Mutations in a minibinder against a thermonuclease family protein

The target was a thermonuclease family protein from Alphaproteobacteria.

Target sequence: MILRLTVLLILTSNASLANDRVTVIDGDTIKYGTTRIRLKEIDAPELGQECKNKTTGFTFDCGEKSKKTLLQLMQSRSIRCKYDARDDKYGRKLGTCFAGELNLNAAMISKGWAVTPDGYPSQYRLLEYGAKEAGRGIWETIFIHPREWRKFKK

Starting 63-residue binder: GLTQKEIALRLYVAVKAGMKSEDKEEIRSLIAEIEELYAKMEMPVIRATTEKFLKILKEKAAA

Predicted structure:
Amino acid sequence: MILRLTVLLILTSNASLANDRVTVIDGDTIKYGTTRIRLKEIDAPELGQECKNKTTGFTFDCGEKSKKTLLQLMQSRSIRCKYDARDDKYGRKLGTCFAGELNLNAAMISKGWAVTPDGYPSQYRLLEYGAKEAGRGIWETIFIHPREWRKFKK
Amino acid sequence: GLTQKEIALRLYVAVKAGMKSEDKEEIRSLIAEIEELYAKMEMPVIRATTEKFLKILKEKAAA
């Protein structure tokens, strides 16, 4: 009886703490406590944005897939973020976030589930090039750049 | 010294140039530059990606 209670408490304790502080909103936005954080230097497909797989022709919600990838990278790891000095005009922190030692911003690019912003130098350009050359994530699909997609939704 | 962002951008330019080149001497020169930049790169994901491209470029220069 005591041994079963100890095992149950340990399992529930660890899972609950990891999940209670962080919510993934989409592939480039999380909520840490009450704070919204935009993952800087990446741009993920929007929720409801469709992509078409080049090989199968299958159309799917690639924004949802991007969100799920960020969730998988975070799992039960502790999350910490480094923020820019300024918030954006909507009150969001711009940040680089880590799951353990894993840079989540970089990992989302490397796995092909976010792109670097157009028209400015990004430290993640090599990672994006690698994802594109390997056909990872959205790079195996026909997709509209998330920035262009947002213009159509407005 | 170069910032981590500047090293990352130079790695990208050099790797992309090597991947597009058909000149083996140019590729060997780019490999040397990439190795110097790699020694200064701290971000593990970028280091791992650079290592994969170095392998490809070395094979390309040797063929």

All structures and effects on binding were predicted computationally rather than measured.

The first mutant changed Ala8 to Thr and Tyr12 to Arg in helix 1 of the starting binder, the initial template. Ala8 had rested against target Gln123, and Tyr12 against target Arg125, Leu126 and Tyr129. Predicted affinity decreased sharply. The mutant could not be placed reliably on the target, so its contacts were unknown. Arginine may have been repelled by target Arg125, or threonine may have crowded a space suited to alanine.

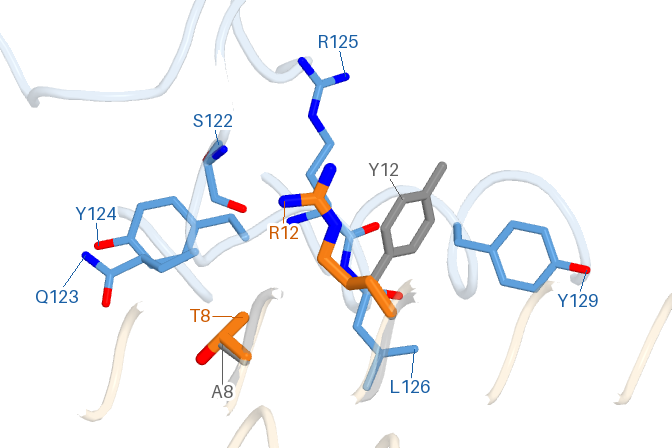
Tyr12 to Arg and Ala8 to Thr, overlaid on the template's pose near target Gln123, Arg125 and Tyr129, with old side chains gray, new ones orange and target residues blue. In every panel, a dashed line is a polar contact in that particular model; some don't hold up in repeat predictions, and the text doesn't count them.

Also in helix 1, Lys5 to Trp was paired with Met19 to Lys. The original residues had touched target Gln123 and Tyr129, respectively. This mutant ranked lower than the template. Trp5 hydrogen-bonded to target Glu41 and lay against Pro121, Ser122 and Gln123, while Lys19 kept the contact with target Tyr129 and formed a salt bridge to Glu133. These added contacts did not explain the decline.

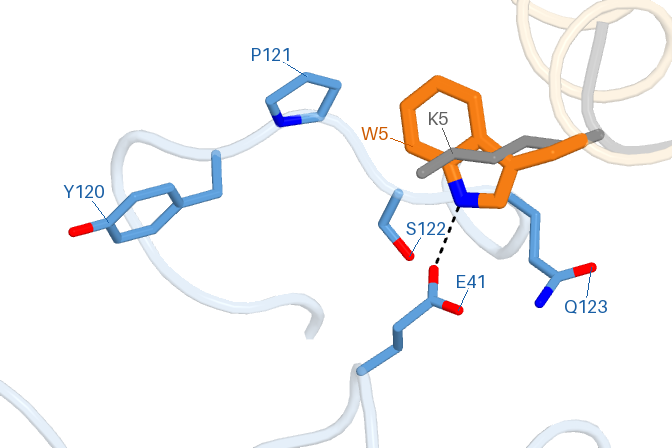
Lys5 to Trp beside target Glu41, Pro121, Ser122 and Gln123.

Lys5 to Ile came with Ile46 to Val in helix 3, altering side chains that met target Gln123 and Leu127, respectively. The result was a poorer predicted binder. Both replacements kept those partners, so any cost may have come from losing the lysine's charge or from looser packing by the smaller valine.

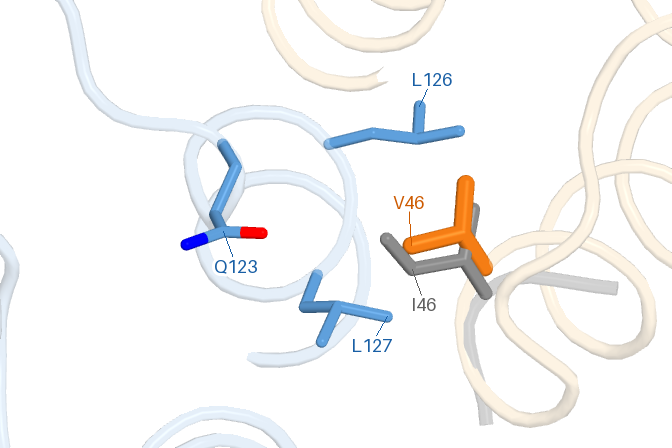
Ile46 to Val near target Gln123, Leu126 and Leu127.

In helix 3, Ile46 to Leu was combined with Thr50 to Ser. Ile46 had leaned on target Leu127, whereas Thr50 only grazed target Leu126. Predicted affinity was essentially unchanged, and the template was kept. Leu46 reached both target leucines, Ser50 stayed marginal, and binder Lys5 gained contact with target Pro121. Leucine appeared to be an adequate substitute of equal size.

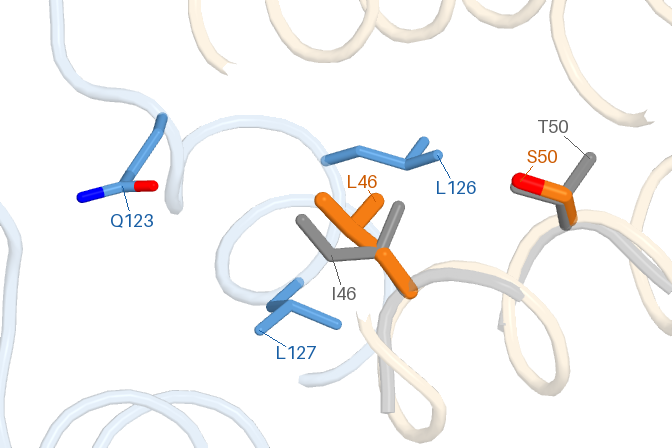
Ile46 to Leu and Thr50 to Ser opposite target Leu126 and Leu127.

The next mutant carried Thr49 to Gln and Phe53 to Asp, both in helix 3. Thr49 had contacted target Leu126 and Leu127, and Phe53 had covered target Leu126, Tyr129 and Gly130. It scored far below the template. No dependable bound arrangement emerged. Putting a carboxylate against a largely nonpolar patch was a likely penalty, since burying a charge strips away its water, although the glutamine could have contributed.

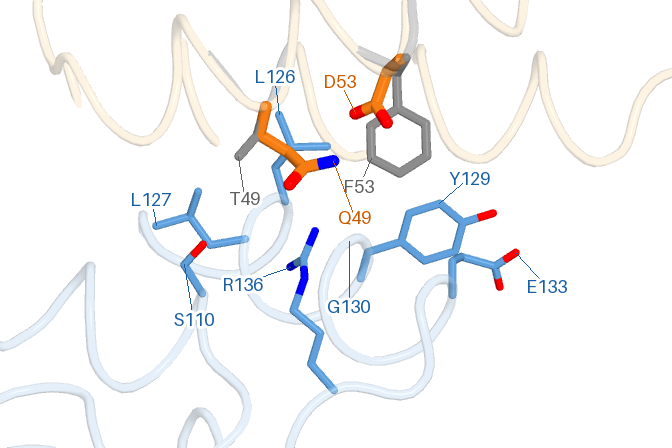
Phe53 to Asp and Thr49 to Gln, overlaid on the template's pose by target Leu126, Leu127, Tyr129 and Gly130.

Val45 to Ile and Lys52 to Arg followed in the same helix. Val45 had touched target Leu127, and Lys52 had sat near the similarly charged target Arg136. Predicted affinity increased, and this mutant became the template. Ile45 retained target Leu127 and extended to Ala106, Ala107 and Ser110, while binder Lys5 picked up target Pro121. Arg52 remained near the same positive charge. Broader packing by isoleucine may have helped, but neither mutation was tested alone.

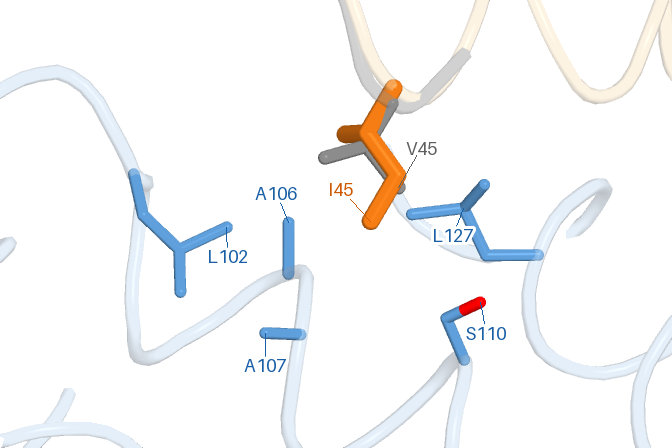
Val45 to Ile among target Ala106, Ala107, Ser110 and Leu127.

On that template, Val15 to Leu in helix 1 accompanied Arg52 to Met. Val15 had nestled against target Leu126 and Tyr129, with Arg52 close to target Arg136. The pair gave a much poorer predicted binder. Leu15 held only target Leu126, and Met52 had no lasting partner. Binder Lys5 also lost a hydrogen bond to the backbone of target Pro121, and Ile45 lost target Ala107. The bulkier leucine may have shifted the binder, outweighing any relief of charge repulsion.

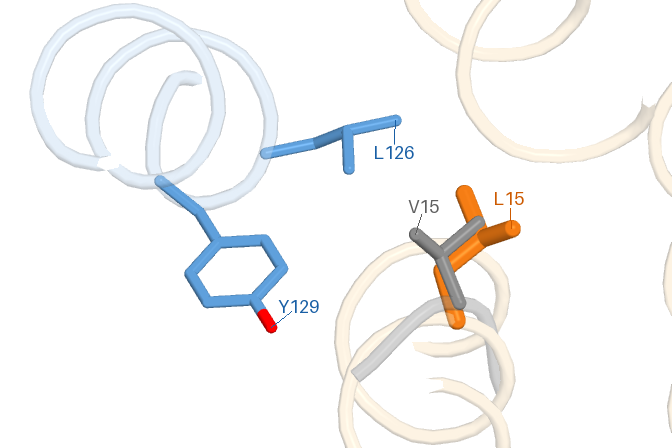
Val15 to Leu next to target Leu126 and Tyr129.

Ile45 to Asn and Arg52 to Tyr replaced the residue spanning target Ala106, Ala107, Ser110 and Leu127 and the one near target Arg136. This mutant ranked far lower. Asn45 kept only target Ala106 and Leu127, and Tyr52 made no consistent contact, though binder Lys5 gained target Ser122. A polar amide probably suited the alanine and leucine surface poorly, and losing the arginine may also have mattered.

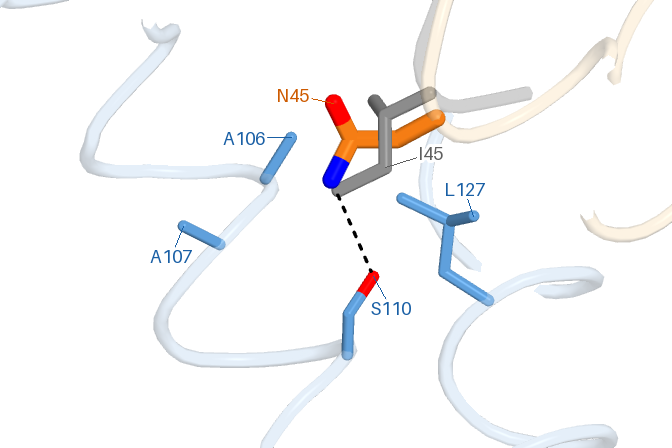
Ile45 to Asn facing target Ala106, Ala107, Ser110 and Leu127.

Met43 to Glu, in the loop before helix 3, was made with Thr49 to Glu. Met43 had lain against target Tyr124, and Thr49 against target Leu126 and Leu127. The mutant scored above the template and replaced it. Glu43 touched and hydrogen-bonded to target Asn103, while Glu49 contacted target Leu127 and Gly130 and formed a salt bridge with Arg136. Binder Arg52 gained a hydrogen bond to the backbone of target Gly130 and a salt bridge to target Glu133, which binder Phe53 now touched too. Lys5 let go of target Pro121, and Ile45 of target Ser110. An acid near the two arginines plausibly offset their repulsion, although the loop mutation may have shared the credit.

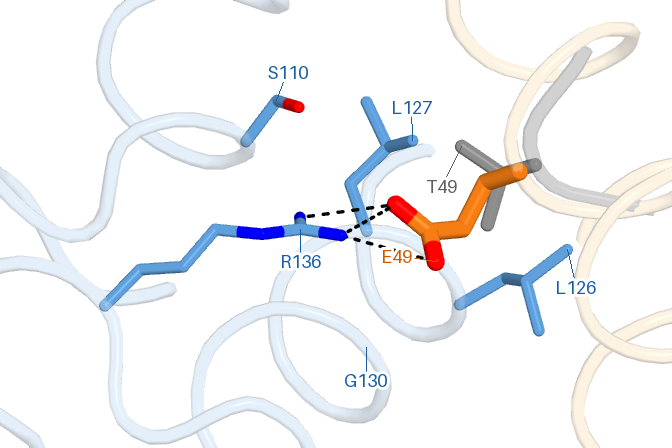
Thr49 to Glu with target Leu127, Gly130 and Arg136.

With both glutamates carried forward, Lys5 to Arg was paired with Phe53 to Leu. Lys5 had met target Gln123, and Phe53 target Leu126, Tyr129, Gly130 and Glu133. The mutant ranked level with the template and was not adopted. Arg5 formed a salt bridge with target Glu41 and a hydrogen bond to the backbone of Pro121, while Leu53 touched only target Leu126. New polar bonds may have balanced the lost packing.

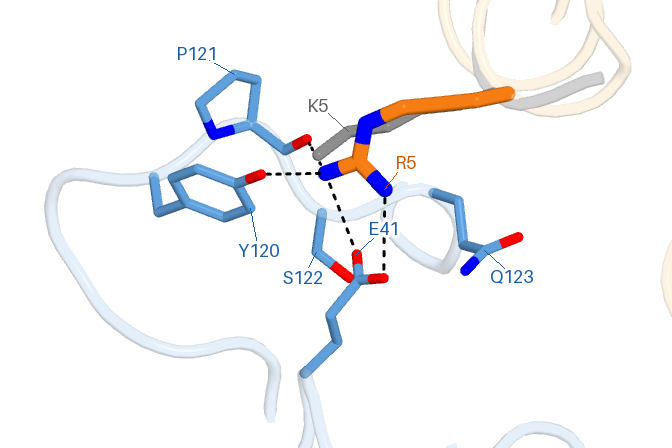
Lys5 to Arg near target Glu41, Pro121 and Gln123.

Tyr12 to Leu and Glu43 to Leu came next. The tyrosine had lain across target Arg125, Leu126 and Tyr129, and the glutamate had bonded to target Asn103. Predicted affinity decreased. Leu12 kept all three partners, but Leu43 merely brushed target Asn103, Ala106 and Tyr124. Binder Arg52 lost its salt bridge, although Lys5 and Ile45 regained target Pro121 and Ser110, respectively. The missing polar bonds were a possible cause, as was the smaller surface of Leu12.

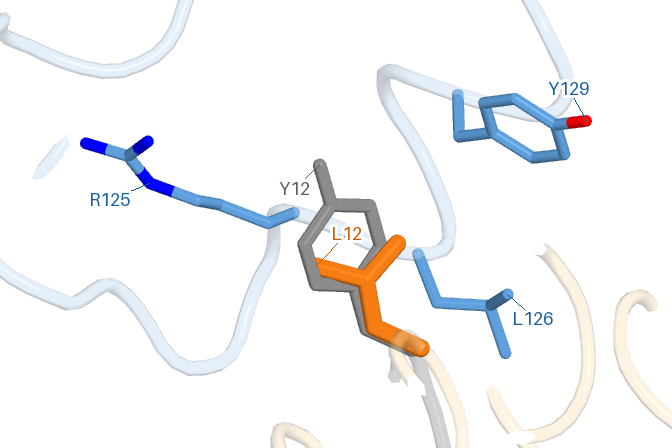
Tyr12 to Leu alongside target Arg125, Leu126 and Tyr129.

Tyr12 to Trp changed the same tyrosine, this time with Lys16 to Ser one helical turn away, where the lysine had touched target Tyr129. Predicted affinity held steady, leaving the template in place. Trp12 still covered target Arg125, Leu126 and Tyr129, and Ser16 still reached the last of these. Another aromatic ring seemed to serve equally well, and the lysine's charge appeared dispensable.

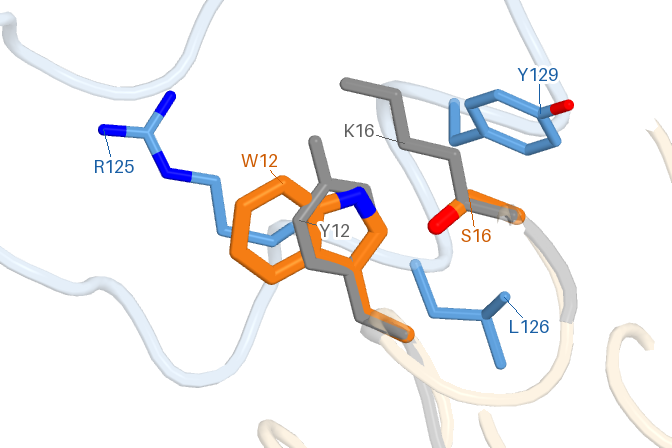
Tyr12 to Trp and Lys16 to Ser by target Arg125, Leu126 and Tyr129.

Ile45 to Leu was joined by Arg52 to Lys. Ile45 had contacted target Ala106, Ala107 and Leu127, and Arg52 had bonded to target Gly130 and Glu133. This was a comparable predicted binder, so the template stayed. Leu45 kept the same neighbours, while Lys52 lost both bonds and remained near target Arg136. Binder Phe53 lost target Glu133, but Lys5 gained target Pro121 and Glu49 gained target Leu126. Either the arginine's bonds were worth little or the extra packing compensated.

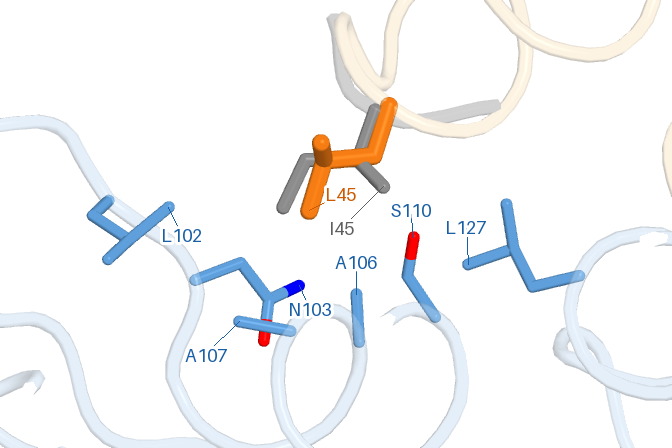
Ile45 to Leu amid target Ala106, Ala107 and Leu127.

Val15 to Ala and Ile45 to Val shortened two side chains, the first lying against target Leu126 and Tyr129, the second against target Ala106, Ala107 and Leu127. The mutant scored about the same and was set aside. Ala15 only skimmed target Leu126, and Val45 lost target Ala107. Binder Glu49 gained target Leu126, while Phe53 lost target Glu133. Both positions apparently tolerated smaller nonpolar residues in this template.

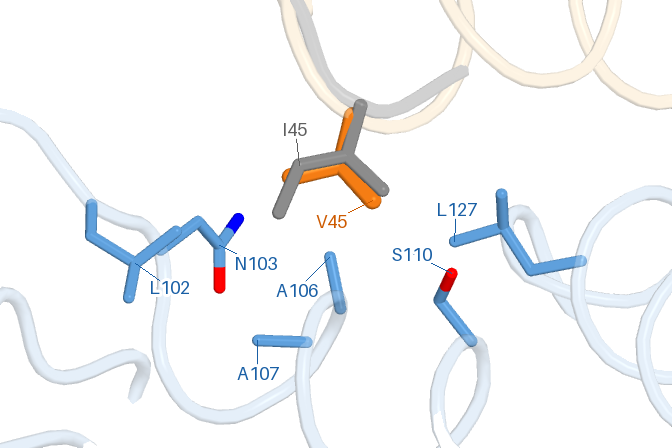
Ile45 to Val beside target Ala106, Ala107 and Leu127.

Leu9 to Val in helix 1 was tried with Ile56 to Leu in helix 3. Leu9 had rested on target Pro121, and Ile56 had scarcely reached target Glu133. There was no appreciable change in predicted affinity, and neither mutation was kept. Val9 made only glancing contact with target Pro121 and Ser122, and Leu56 remained peripheral, suggesting that these positions contributed little.

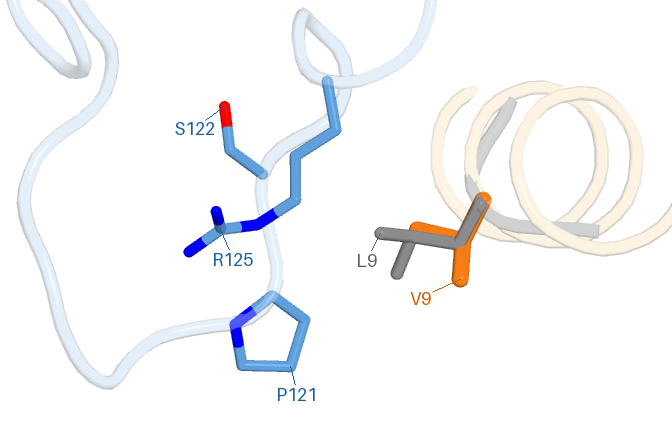
Leu9 to Val near target Pro121, Ser122 and Arg125.

Leu9 to Trp and Glu49 to Asp altered the contact with target Pro121 and the acid that met target Leu127, Gly130 and Arg136. The mutant ranked alongside the template, which was retained. Trp9 touched target Pro121 and Arg125, while Asp49 kept only target Leu127. Binder Arg52 lost both its bonds, and Phe53 lost target Glu133. Tryptophan may have made up the difference, or a nearby negative charge may have sufficed without a direct salt bridge.

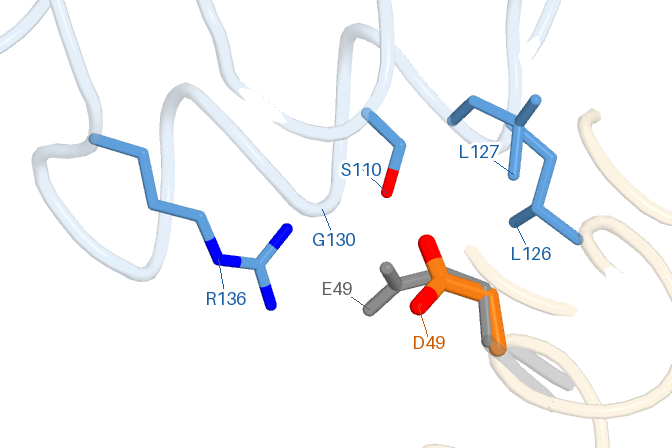
Glu49 to Asp opposite target Leu127, Gly130 and Arg136.

Ala8 to His was combined with Tyr12 to Gln. Ala8 had touched target Gln123, and Tyr12 target Arg125, Leu126 and Tyr129. A large decrease in predicted affinity followed. His8 hydrogen-bonded to the backbones of target Gln123 and Leu126 and pressed against Gln123 and Arg125. However, Gln12 kept only target Arg125, and binder Lys5 and Leu9 lost target Gln123 and Pro121, respectively. The larger histidine may have displaced helix 1, while glutamine offered less nonpolar surface than the ring.

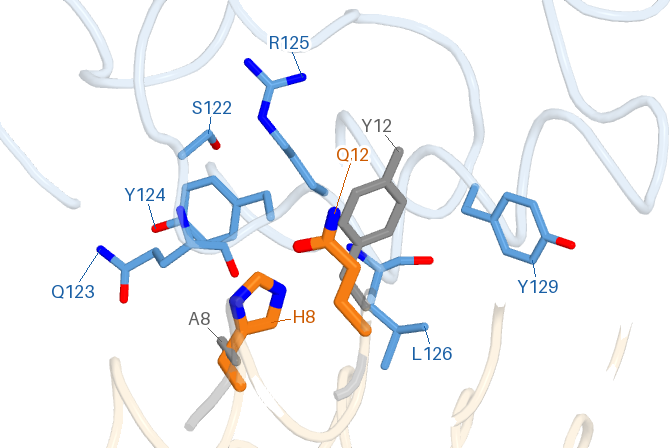
Ala8 to His and Tyr12 to Gln with target Gln123, Arg125, Leu126 and Tyr129.

Glu43 to Asp and Glu49 to Arg changed the binder's partners for target Asn103 and Arg136, respectively. This mutant scored far below the template. Its placement on the target was too uncertain to assign contacts. Another positive charge near binder Arg52 and target Arg136 probably caused repulsion, though shortening the loop's acid may have added to the cost.

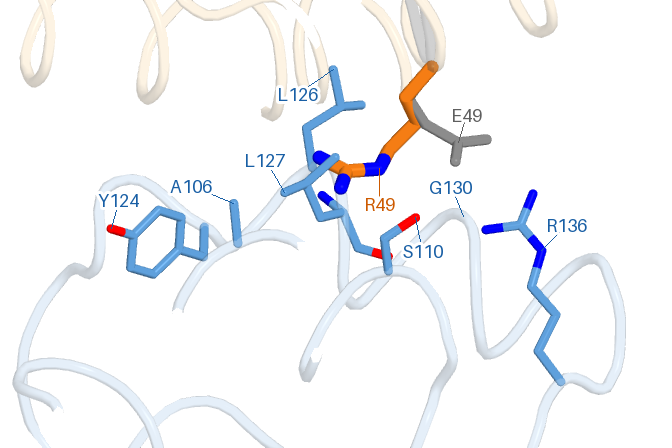
Glu49 to Arg, overlaid on the template's pose near target Leu127, Gly130 and Arg136.

The best design overall carried Met43 to Glu, Val45 to Ile, Thr49 to Glu and Lys52 to Arg. It was a far better predicted binder than the starting design, and its interface was modelled with confidence.

Final sequence: GLTQKEIALRLYVAVKAGMKSEDKEEIRSLIAEIEELYAKMEEPIIRAETERFLKILKEKAAA

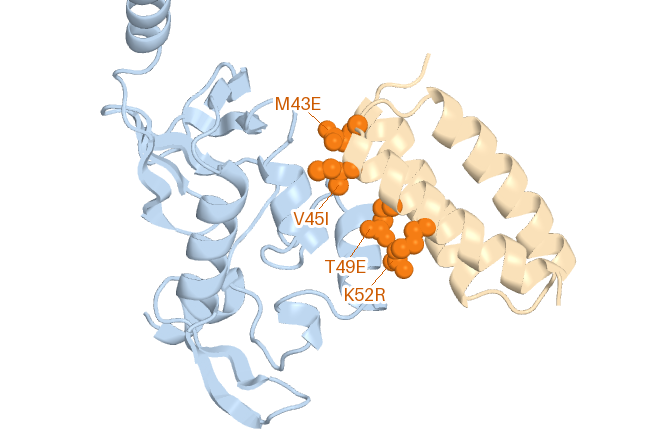
The whole final complex, with the target pale blue, the binder pale orange and side chains that differ from the start as orange spheres.

The predictions favored a binder that covered target Leu126, Leu127 and Tyr129 with nonpolar side chains and placed polar partners around them. Because mutations came in pairs, preferences at single positions remained inferences. On binder helix 1, they pointed to a small residue at 8, an aromatic ring at 12, and valine or alanine at 15, with more freedom at 9 and 16. On helix 3, they favored an aliphatic residue at 45, isoleucine or leucine at 46, and phenylalanine or leucine at 53. Around that core, they favored binder Glu43 facing target Asn103, an acid at 49 near target Arg136, and arginine or lysine at 52. The binder changes to avoid, judging by the largest predicted losses, were added bulk at 8 or 15, arginine or glutamine at 12, polar residues at 45 or 53, removal of the charge at 52, and a positive charge at 49.